A cysteine flanked by alanines lay near the middle of the binding site on peptidyl-tRNA hydrolase 2, mitochondrial-like, from Myxine glutinosa. The helix bearing it ran beside a set of strands and began in a basic stretch. All structures and outcomes reported here were computed, and none came from an assay.

Target sequence: MVIRTIDMASTIRAREDGEEKLVLVVRSDLGMRKGKVAAQCAHAAVSAYKRAALHNAEGLQRWEHRGQPKEVLRAQDEKALSYLLTHARILGLQVSPVDDTLRTLIAPGSCTVLGIGPGAAGIIDIVTGHLNRY

Starting binder sequence: QIKKSSSEDSFKKVFEKFLKDSGDDSDEVKAEYKVVFDLFVYFFKKFNKDGDIDEEDFEFLEEAIKKALKEF

A model of the two together, with the target as the first chain:
Amino acid sequence: MVIRTIDMASTIRAREDGEEKLVLVVRSDLGMRKGKVAAQCAHAAVSAYKRAALHNAEGLQRWEHRGQPKEVLRAQDEKALSYLLTHARILGLQVSPVDDTLRTLIAPGSCTVLGIGPGAAGIIDIVTGHLNRY
Amino acid sequence: QIKKSSSEDSFKKVFEKFLKDSGDDSDEVKAEYKVVFDLFVYFFKKFNKDGDIDEEDFEFLEEAIKKALKEF
Repeated sequence: MVIRTIDMASTIRAREDGEEKLVLVVRSDLGMRKGKVAAQCAHAAVSAYKRAALHNAEGLQRWEHRGQPKEVLRAQDEKALSYLLTHARILGLQVSPVDDTLRTLIAPGSCTVLGIGPGAAGIIDIVTGHLNRY
Repeated sequence: QIKKSSSEDSFKKVFEKFLKDSGDDSDEVKAEYKVVFDLFVYFFKKFNKDGDIDEEDFEFLEEAIKKALKEF
């Protein structure tokens, strides 16, 4: 029986990048005004915080200790958000979709912002590293 | 009307009102409200670098704050 050897250089690099981050992905196809984008991102961040407090308290504490690093990225449309959500969940990341039930630009219940994390930045990058910044 | 140059003070007033209306001044409730306040201030500052957020945006933000506080 061969004990599997973990690549030490990869493990060290992952831990050196081992900061947590929160990513907010905003749909670009809705034309939301900056104030609405700010509100939807804040709402998604609050939801992500609440979920992490229940389901990933240690990751939440690391994220807070490191200054709550955040990134805001853009995705083309709701289908892109749905794909990102599914991909993030497969990797074990917490997801926090937000819709605009009060003032939608489209039909009520449509997702406008997707929160991913807080979680390991290197793992979140697998999901979102190809997206442009908002 | 809320002046753009004093928008953070306007957020503070809104959160103080909601905290007072909750009827609960415990340290736990205050800490929960501070988390929400800090996140809203962060994103407002991030997206208002050019002063583009107007009074209509502040009205929407107040509603969003109220909804977010109820989720805690």

The starting binder met this site mainly with its second and third helices. From helix 2, L39 lay against target A45 and V46, F43 reached in beside target C41, and F47 covered target V37, A38, V72 and Y134. Binder D52, D54 and D57 formed salt bridges with target K34 or R33, while F60 and L61 of helix 3 rested near target A39. Each mutant was made from the best design so far, the incumbent, and compared with it. All edits were to the binder.

Mutant 1, with L39->A and F40->I in helix 2, underperformed in silico by a wide margin. The leucine had spanned target A45 and V46, whereas alanine reached only target A42. Isoleucine merely grazed A42, against which the phenylalanine had rested. Both edits removed nonpolar bulk, which probably left the target's small side chains poorly covered.

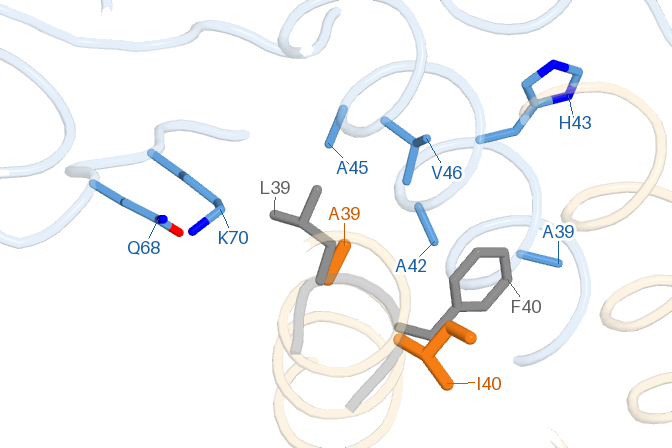
L39->A and F40->I near target A42, A45 and V46, with old side chains gray, new ones orange and target residues blue. Throughout, dashed lines are the polar contacts of just the one model drawn; the text follows the consensus of the predictions, so the two can differ.

Mutant 2 combined F47->E with E63->Y and was predicted to bind far more weakly. Glutamate gave up the ring's contacts with target V37, A38, V72 and Y134 and only brushed target K34. The new tyrosine on helix 3 met target L102, but the binder shifted and lost several helix 2 contacts. A charge facing a nonpolar patch was the likelier cause.

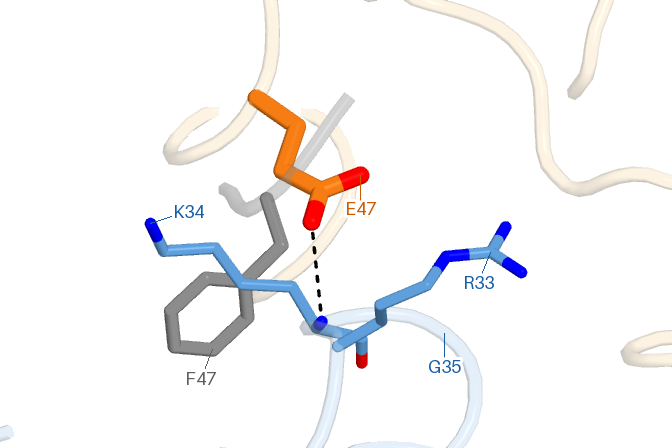
F47->E near target R33, K34 and G35, with the old binder superposed on the new pose.

Mutant 3, carrying F43->R and E56->I, ranked far worse. No reliable binding mode emerged, so its contacts could not be read. F43 had occupied a pocket lined by target L24, A38, C41, A42, A45 and K70, whereas E56 had hardly reached target R33. Burying arginine in that largely nonpolar space, next to a lysine, would plausibly be costly.

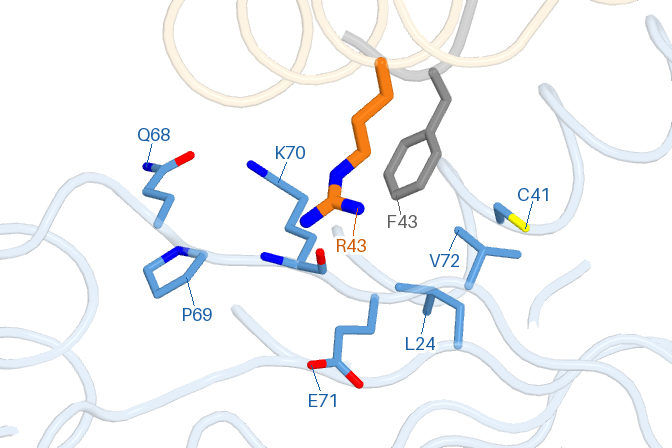
F43->R near target L24, C41, K70 and V72, with the mutant superposed on the incumbent's pose.

The edits in mutant 4, F43->L and D52->E, were strongly disfavored by the calculation. Glutamate kept the binder loop's salt bridge to target K34, but leucine retained only target A38 from the pocket that the ring had filled. Nonpolar character alone therefore seemed insufficient at position 43.

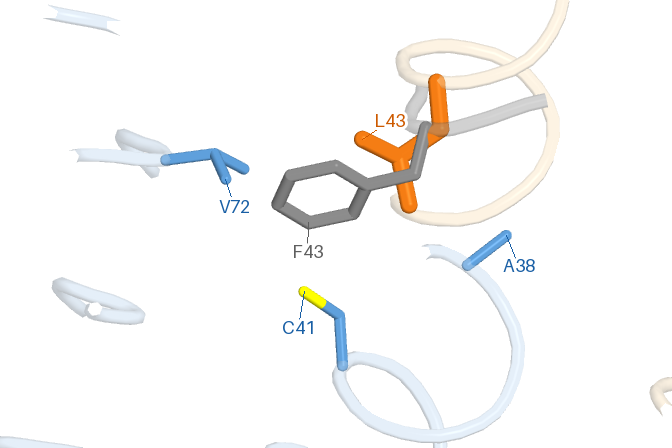
F43->L near target A38, C41 and V72, with the old binder superposed on the new pose.

Mutant 5 introduced F60->G and L61->M in helix 3 and ranked about level with the incumbent, which was retained. Glycine lost the ring's contacts with target K36 and A39, and methionine kept target A39 but not A38. That a whole aromatic side chain could go suggested that position 60 contributed little.

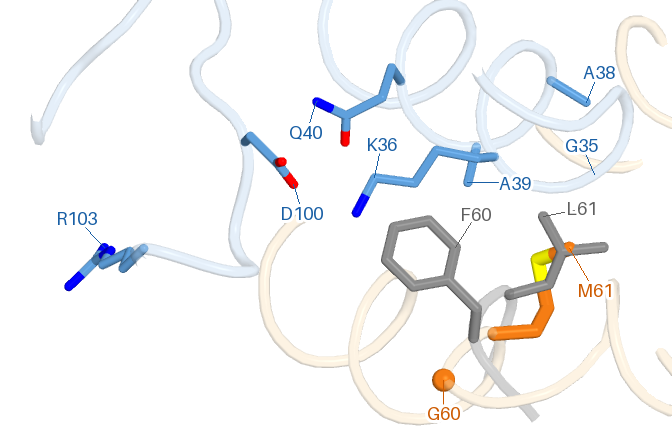
F60->G and L61->M near target K36, A38 and A39.

With D50->H and F60->P, mutant 6 came out far behind in the prediction. Binder loop position 50 had no lasting target contact in either form. Proline lost target K36 and A39, the pose moved, and binder L39 left target A45 and V46. Since glycine had been tolerated at position 60, distortion of helix 3 by proline was a better explanation than the missing ring, although the histidine could not be excluded.

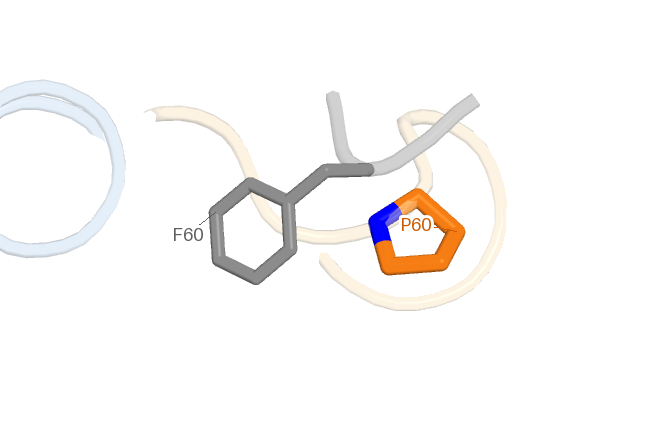
F60->P, with the old binder superposed on the new pose and no target residue near enough to be drawn.

Mutant 7, with D52->K and E56->N, left predicted binding essentially unchanged and was not adopted. The charge reversal removed the salt bridge to target K34, and asparagine skimmed target R33 much as glutamate had. Binder F44 gained contacts with target G35, A38 and A39. Either these compensated, or the salt bridge was worth little, as is common for ion pairs exposed to water.

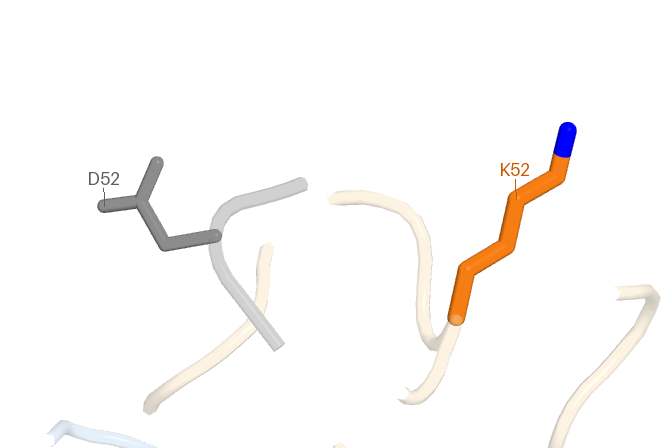
D52->K, with the old binder superposed on the new pose and no target residue within drawing range.

Mutant 8 paired F43->L with F44->Y and ranked much worse. Leucine again reached only target A38, and tyrosine lost the faint touch that F44 had made on the same residue. Binder K46 and F47 also came away from target V72. A second large loss with a different partner edit pointed to the underfilled pocket around target C41.

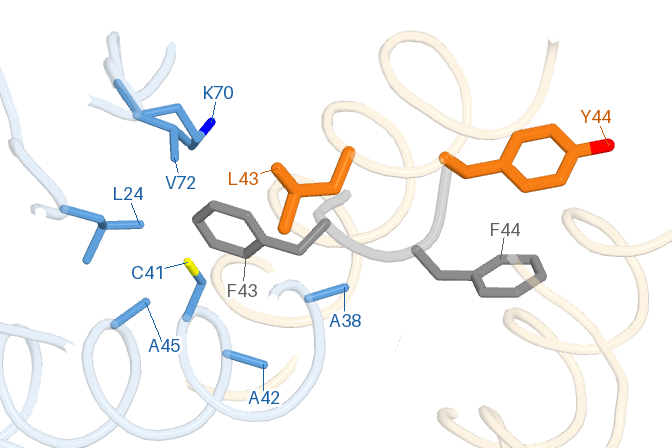
F43->L and F44->Y near target L24, A38, C41, A42 and V72.

In mutant 9, F47->M and F60->L were neither favored nor disfavored by the calculation, and the incumbent stayed. Methionine preserved the ring's contacts with target V37, A38, V72 and Y134 and added target K34. Leucine kept target K36 and exchanged A39 for L102. Position 47 evidently did not require an aromatic ring, since a flexible nonpolar chain covered the same patch.

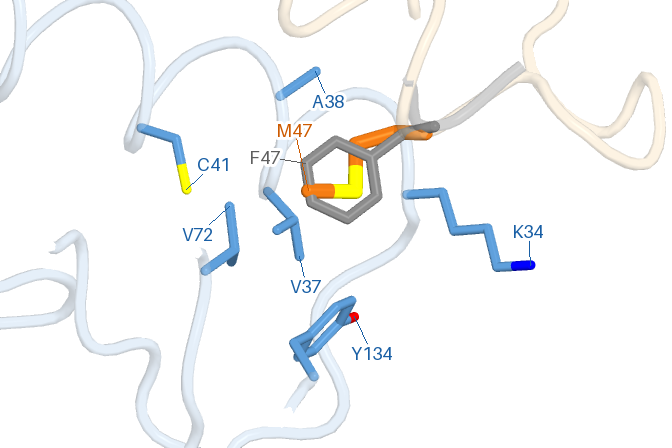
F47->M near target K34, V37, A38, V72 and Y134.

Mutant 10, carrying F40->Y and F47->M, outperformed the incumbent in silico and replaced it. Tyrosine rested on target A42 as phenylalanine had, methionine covered its patch as in mutant 9, and binder F43 now also reached target V72. Binder E71 lost hydrogen bonds to target H43 and K50. The neutral result of mutant 9 hinted that the tyrosine mattered, but neither edit was tested alone and the contacts did not clearly explain the gain.

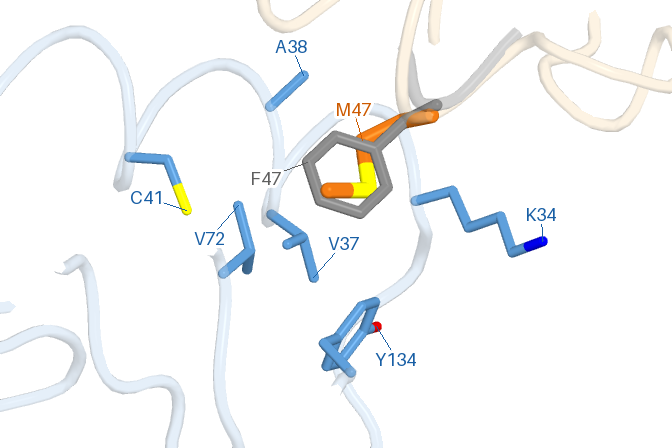
F47->M alongside target V37, A38, V72 and Y134.

Mutant 11 added L39->Q and D52->P to this new incumbent and was predicted to bind more weakly. Glutamine stayed against target A45 and V46, added A42, and formed hydrogen bonds to target Q68 and K70. Proline lost the salt bridge to target K34, and neighboring binder I53 left target K34 and G35. The new hydrogen bonds may not have repaid the cost of taking an amide out of water, though the loop edit could also have contributed.

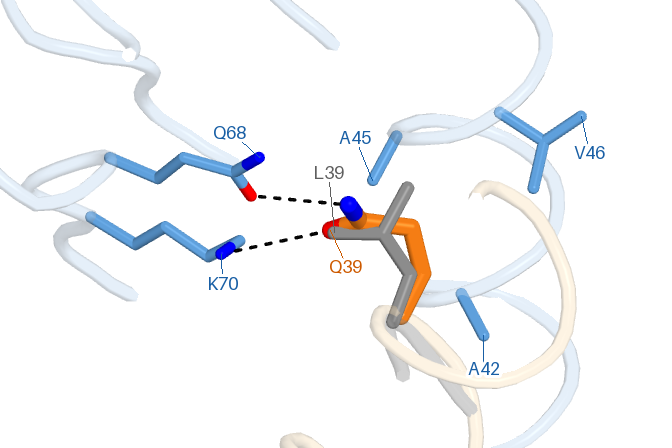
L39->Q near target A42, A45, V46, Q68 and K70.

Mutant 12, with F43->M and K46->A in helix 2, fell far behind in the prediction. Methionine lay toward target V37, A38, V72 and Y134, abandoning L24, C41, A42, A45 and K70. Alanine lost the lysine's contact with target V72. The side chain that had served at position 47 apparently could not replace the ring at position 43, although the two losses were not separated.

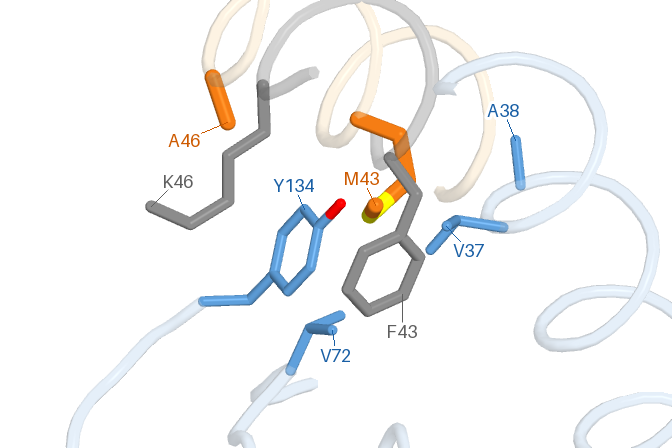
F43->M and K46->A near target V37, A38, V72 and Y134, with the old binder superposed on the new pose.

Mutant 13 enlarged two side chains, L39->F and F60->W, and ranked worse. Phenylalanine kept the leucine's partners and extended to target A42, Y49 and W63. Tryptophan stayed on target K36 and A39 but lost L102, and binder L61 left target A39. Wider contact thus did not improve the prediction. Crowding was possible, but the contacts did not establish it.

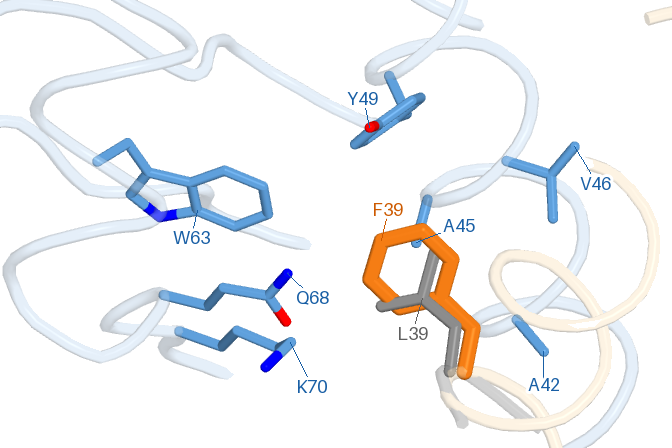
L39->F near target A45, V46, Y49, W63 and K70.

Mutant 14, with F43->M and the C-terminal edit F72->L, underperformed heavily in silico. Methionine this time reached target L24, C41 and V72 but missed A38, A42, A45 and K70. Leucine kept target K50 while losing V46, and the binder shifted. In both of its placements, methionine covered only part of the pocket, consistent with a need for a broad, rigid ring.

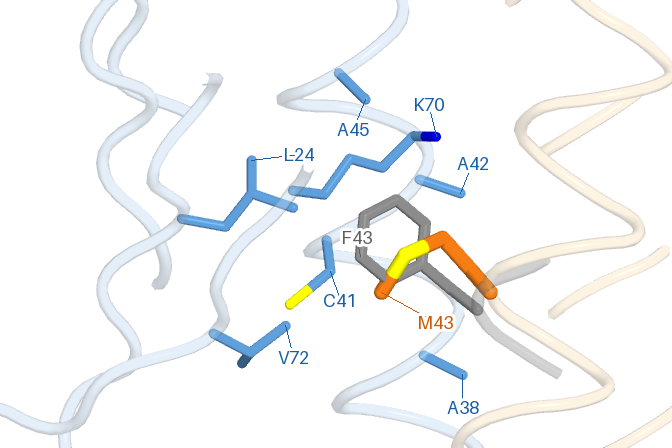
F43->M near target L24, C41, A42 and V72.

Mutant 15 combined A31->K with L61->I and was predicted to bind more tightly, becoming the incumbent. Position 31, in helix 2, had no persistent target contact before or after. At position 61, contact moved from target A38 and A39 to G35. A beta-branched side chain may have fitted well against the backbone that glycine leaves exposed, but an indirect effect of the lysine remained possible.

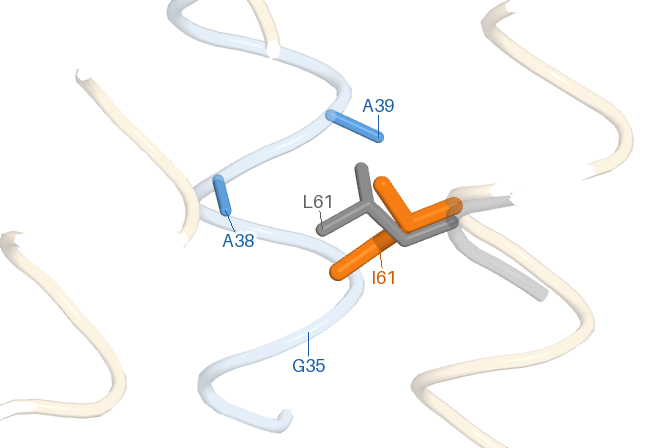
L61->I near target G35, A38 and A39.

With F60->D and F72->V, mutant 16 came out even in the prediction and was not carried forward. Aspartate lost target K36 and A39 and formed no stable salt bridge with that lysine. Valine gave up target V46 and Y49 and only grazed K50. Both rings appeared dispensable, which made position 43 the likelier source of the loss in mutant 14.

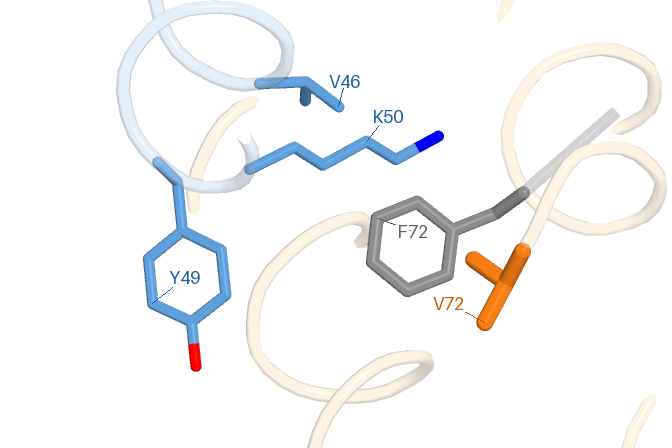
F72->V near target V46, Y49 and K50.

Mutant 17, carrying L39->Q and E59->N, was disfavored by the calculation. Glutamine again formed hydrogen bonds to target Q68 and K70, while binder Y40 lost target V46 and binder F72 lost target Y49. Position 59, in helix 3, made no lasting contact in either form. Together with mutant 11, this suggested that the surface at target A45 and V46 suited leucine better than a polar residue of similar size.

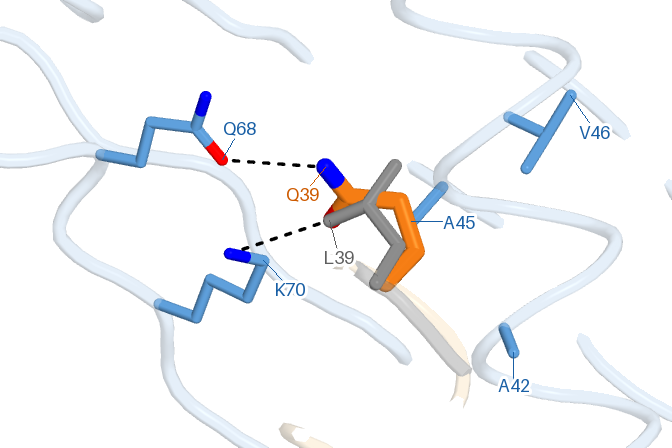
L39->Q beside target A45, V46, Q68 and K70.

Mutant 18 joined D52->P to the reversion I61->L and was predicted to bind much more weakly. Proline removed the salt bridge to target K34, and binder I53 lost target K34 and G35. The restored leucine held no consistent target contact, so G35 lost the isoleucine as well. Loosening of the binder around this glycine offered a plausible explanation.

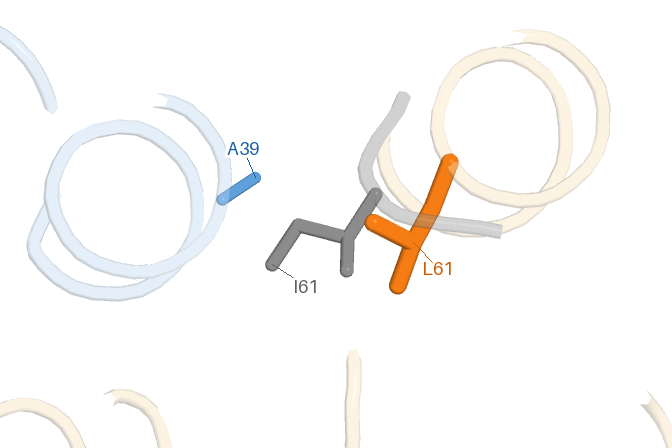
I61->L near target A39, with the old binder superposed on the new pose.

Mutant 19, with D52->P and A64->S, ranked about the same as the incumbent and did not displace it. Proline again lost target K34. Serine, on helix 3, formed a hydrogen bond to the backbone of target A39, which alanine had scarcely touched. Unless that bond offset a penalty, the proline was tolerable while I61 was present, implicating the reversion in the result of mutant 18.

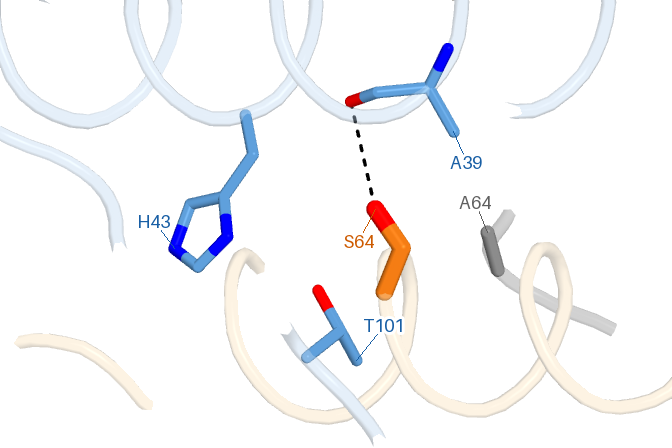
A64->S near target A39, H43 and T101.

The best design overall was mutant 15, which ranked better than the start and had a confidently predicted interface. It carried F40->Y and F47->M from mutant 10, together with A31->K and L61->I.

Final binder sequence: QIKKSSSEDSFKKVFEKFLKDSGDDSDEVKKEYKVVFDLYVYFFKKMNKDGDIDEEDFEFIEEAIKKALKEF

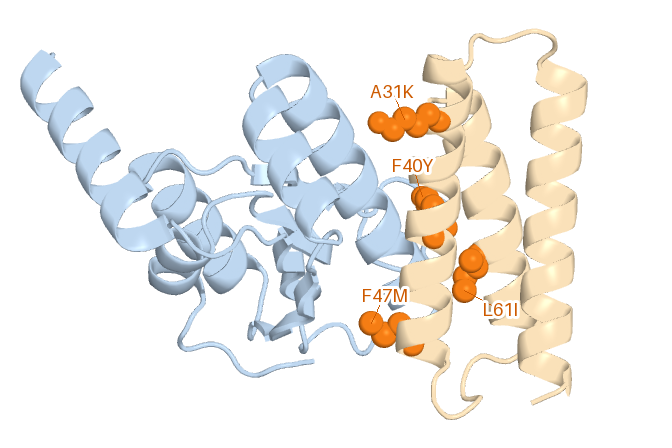
The final complex, with the target pale blue, the binder pale orange and side chains differing from the start as orange spheres.

Overall, the predictions favored a binder that covered the target's alanine-rich helix and adjoining strands with well-fitted nonpolar side chains. The clearest preference was for phenylalanine at binder position 43, in the pocket around target L24, C41 and A42, since every mutant with leucine, methionine or arginine there ranked far worse. Position 47 accepted methionine or phenylalanine against target V37, A38, V72 and Y134. Position 39 did best as leucine against target A45 and V46. The best design also placed tyrosine at position 40 over target A42 and isoleucine at position 61 against target G35, although neither was tested alone.

The calculation was more permissive at positions 52, 60 and 72, where a salt bridge or a ring could be lost with little predicted change. Binder D54 and D57, which paired with target R33, were never edited. The predictions argued against charges at positions 43 and 47, against a smaller, bulkier or polar residue at position 39, and probably against proline within helix 3. Added hydrogen bonds or wider contact did not by themselves signal tighter predicted binding.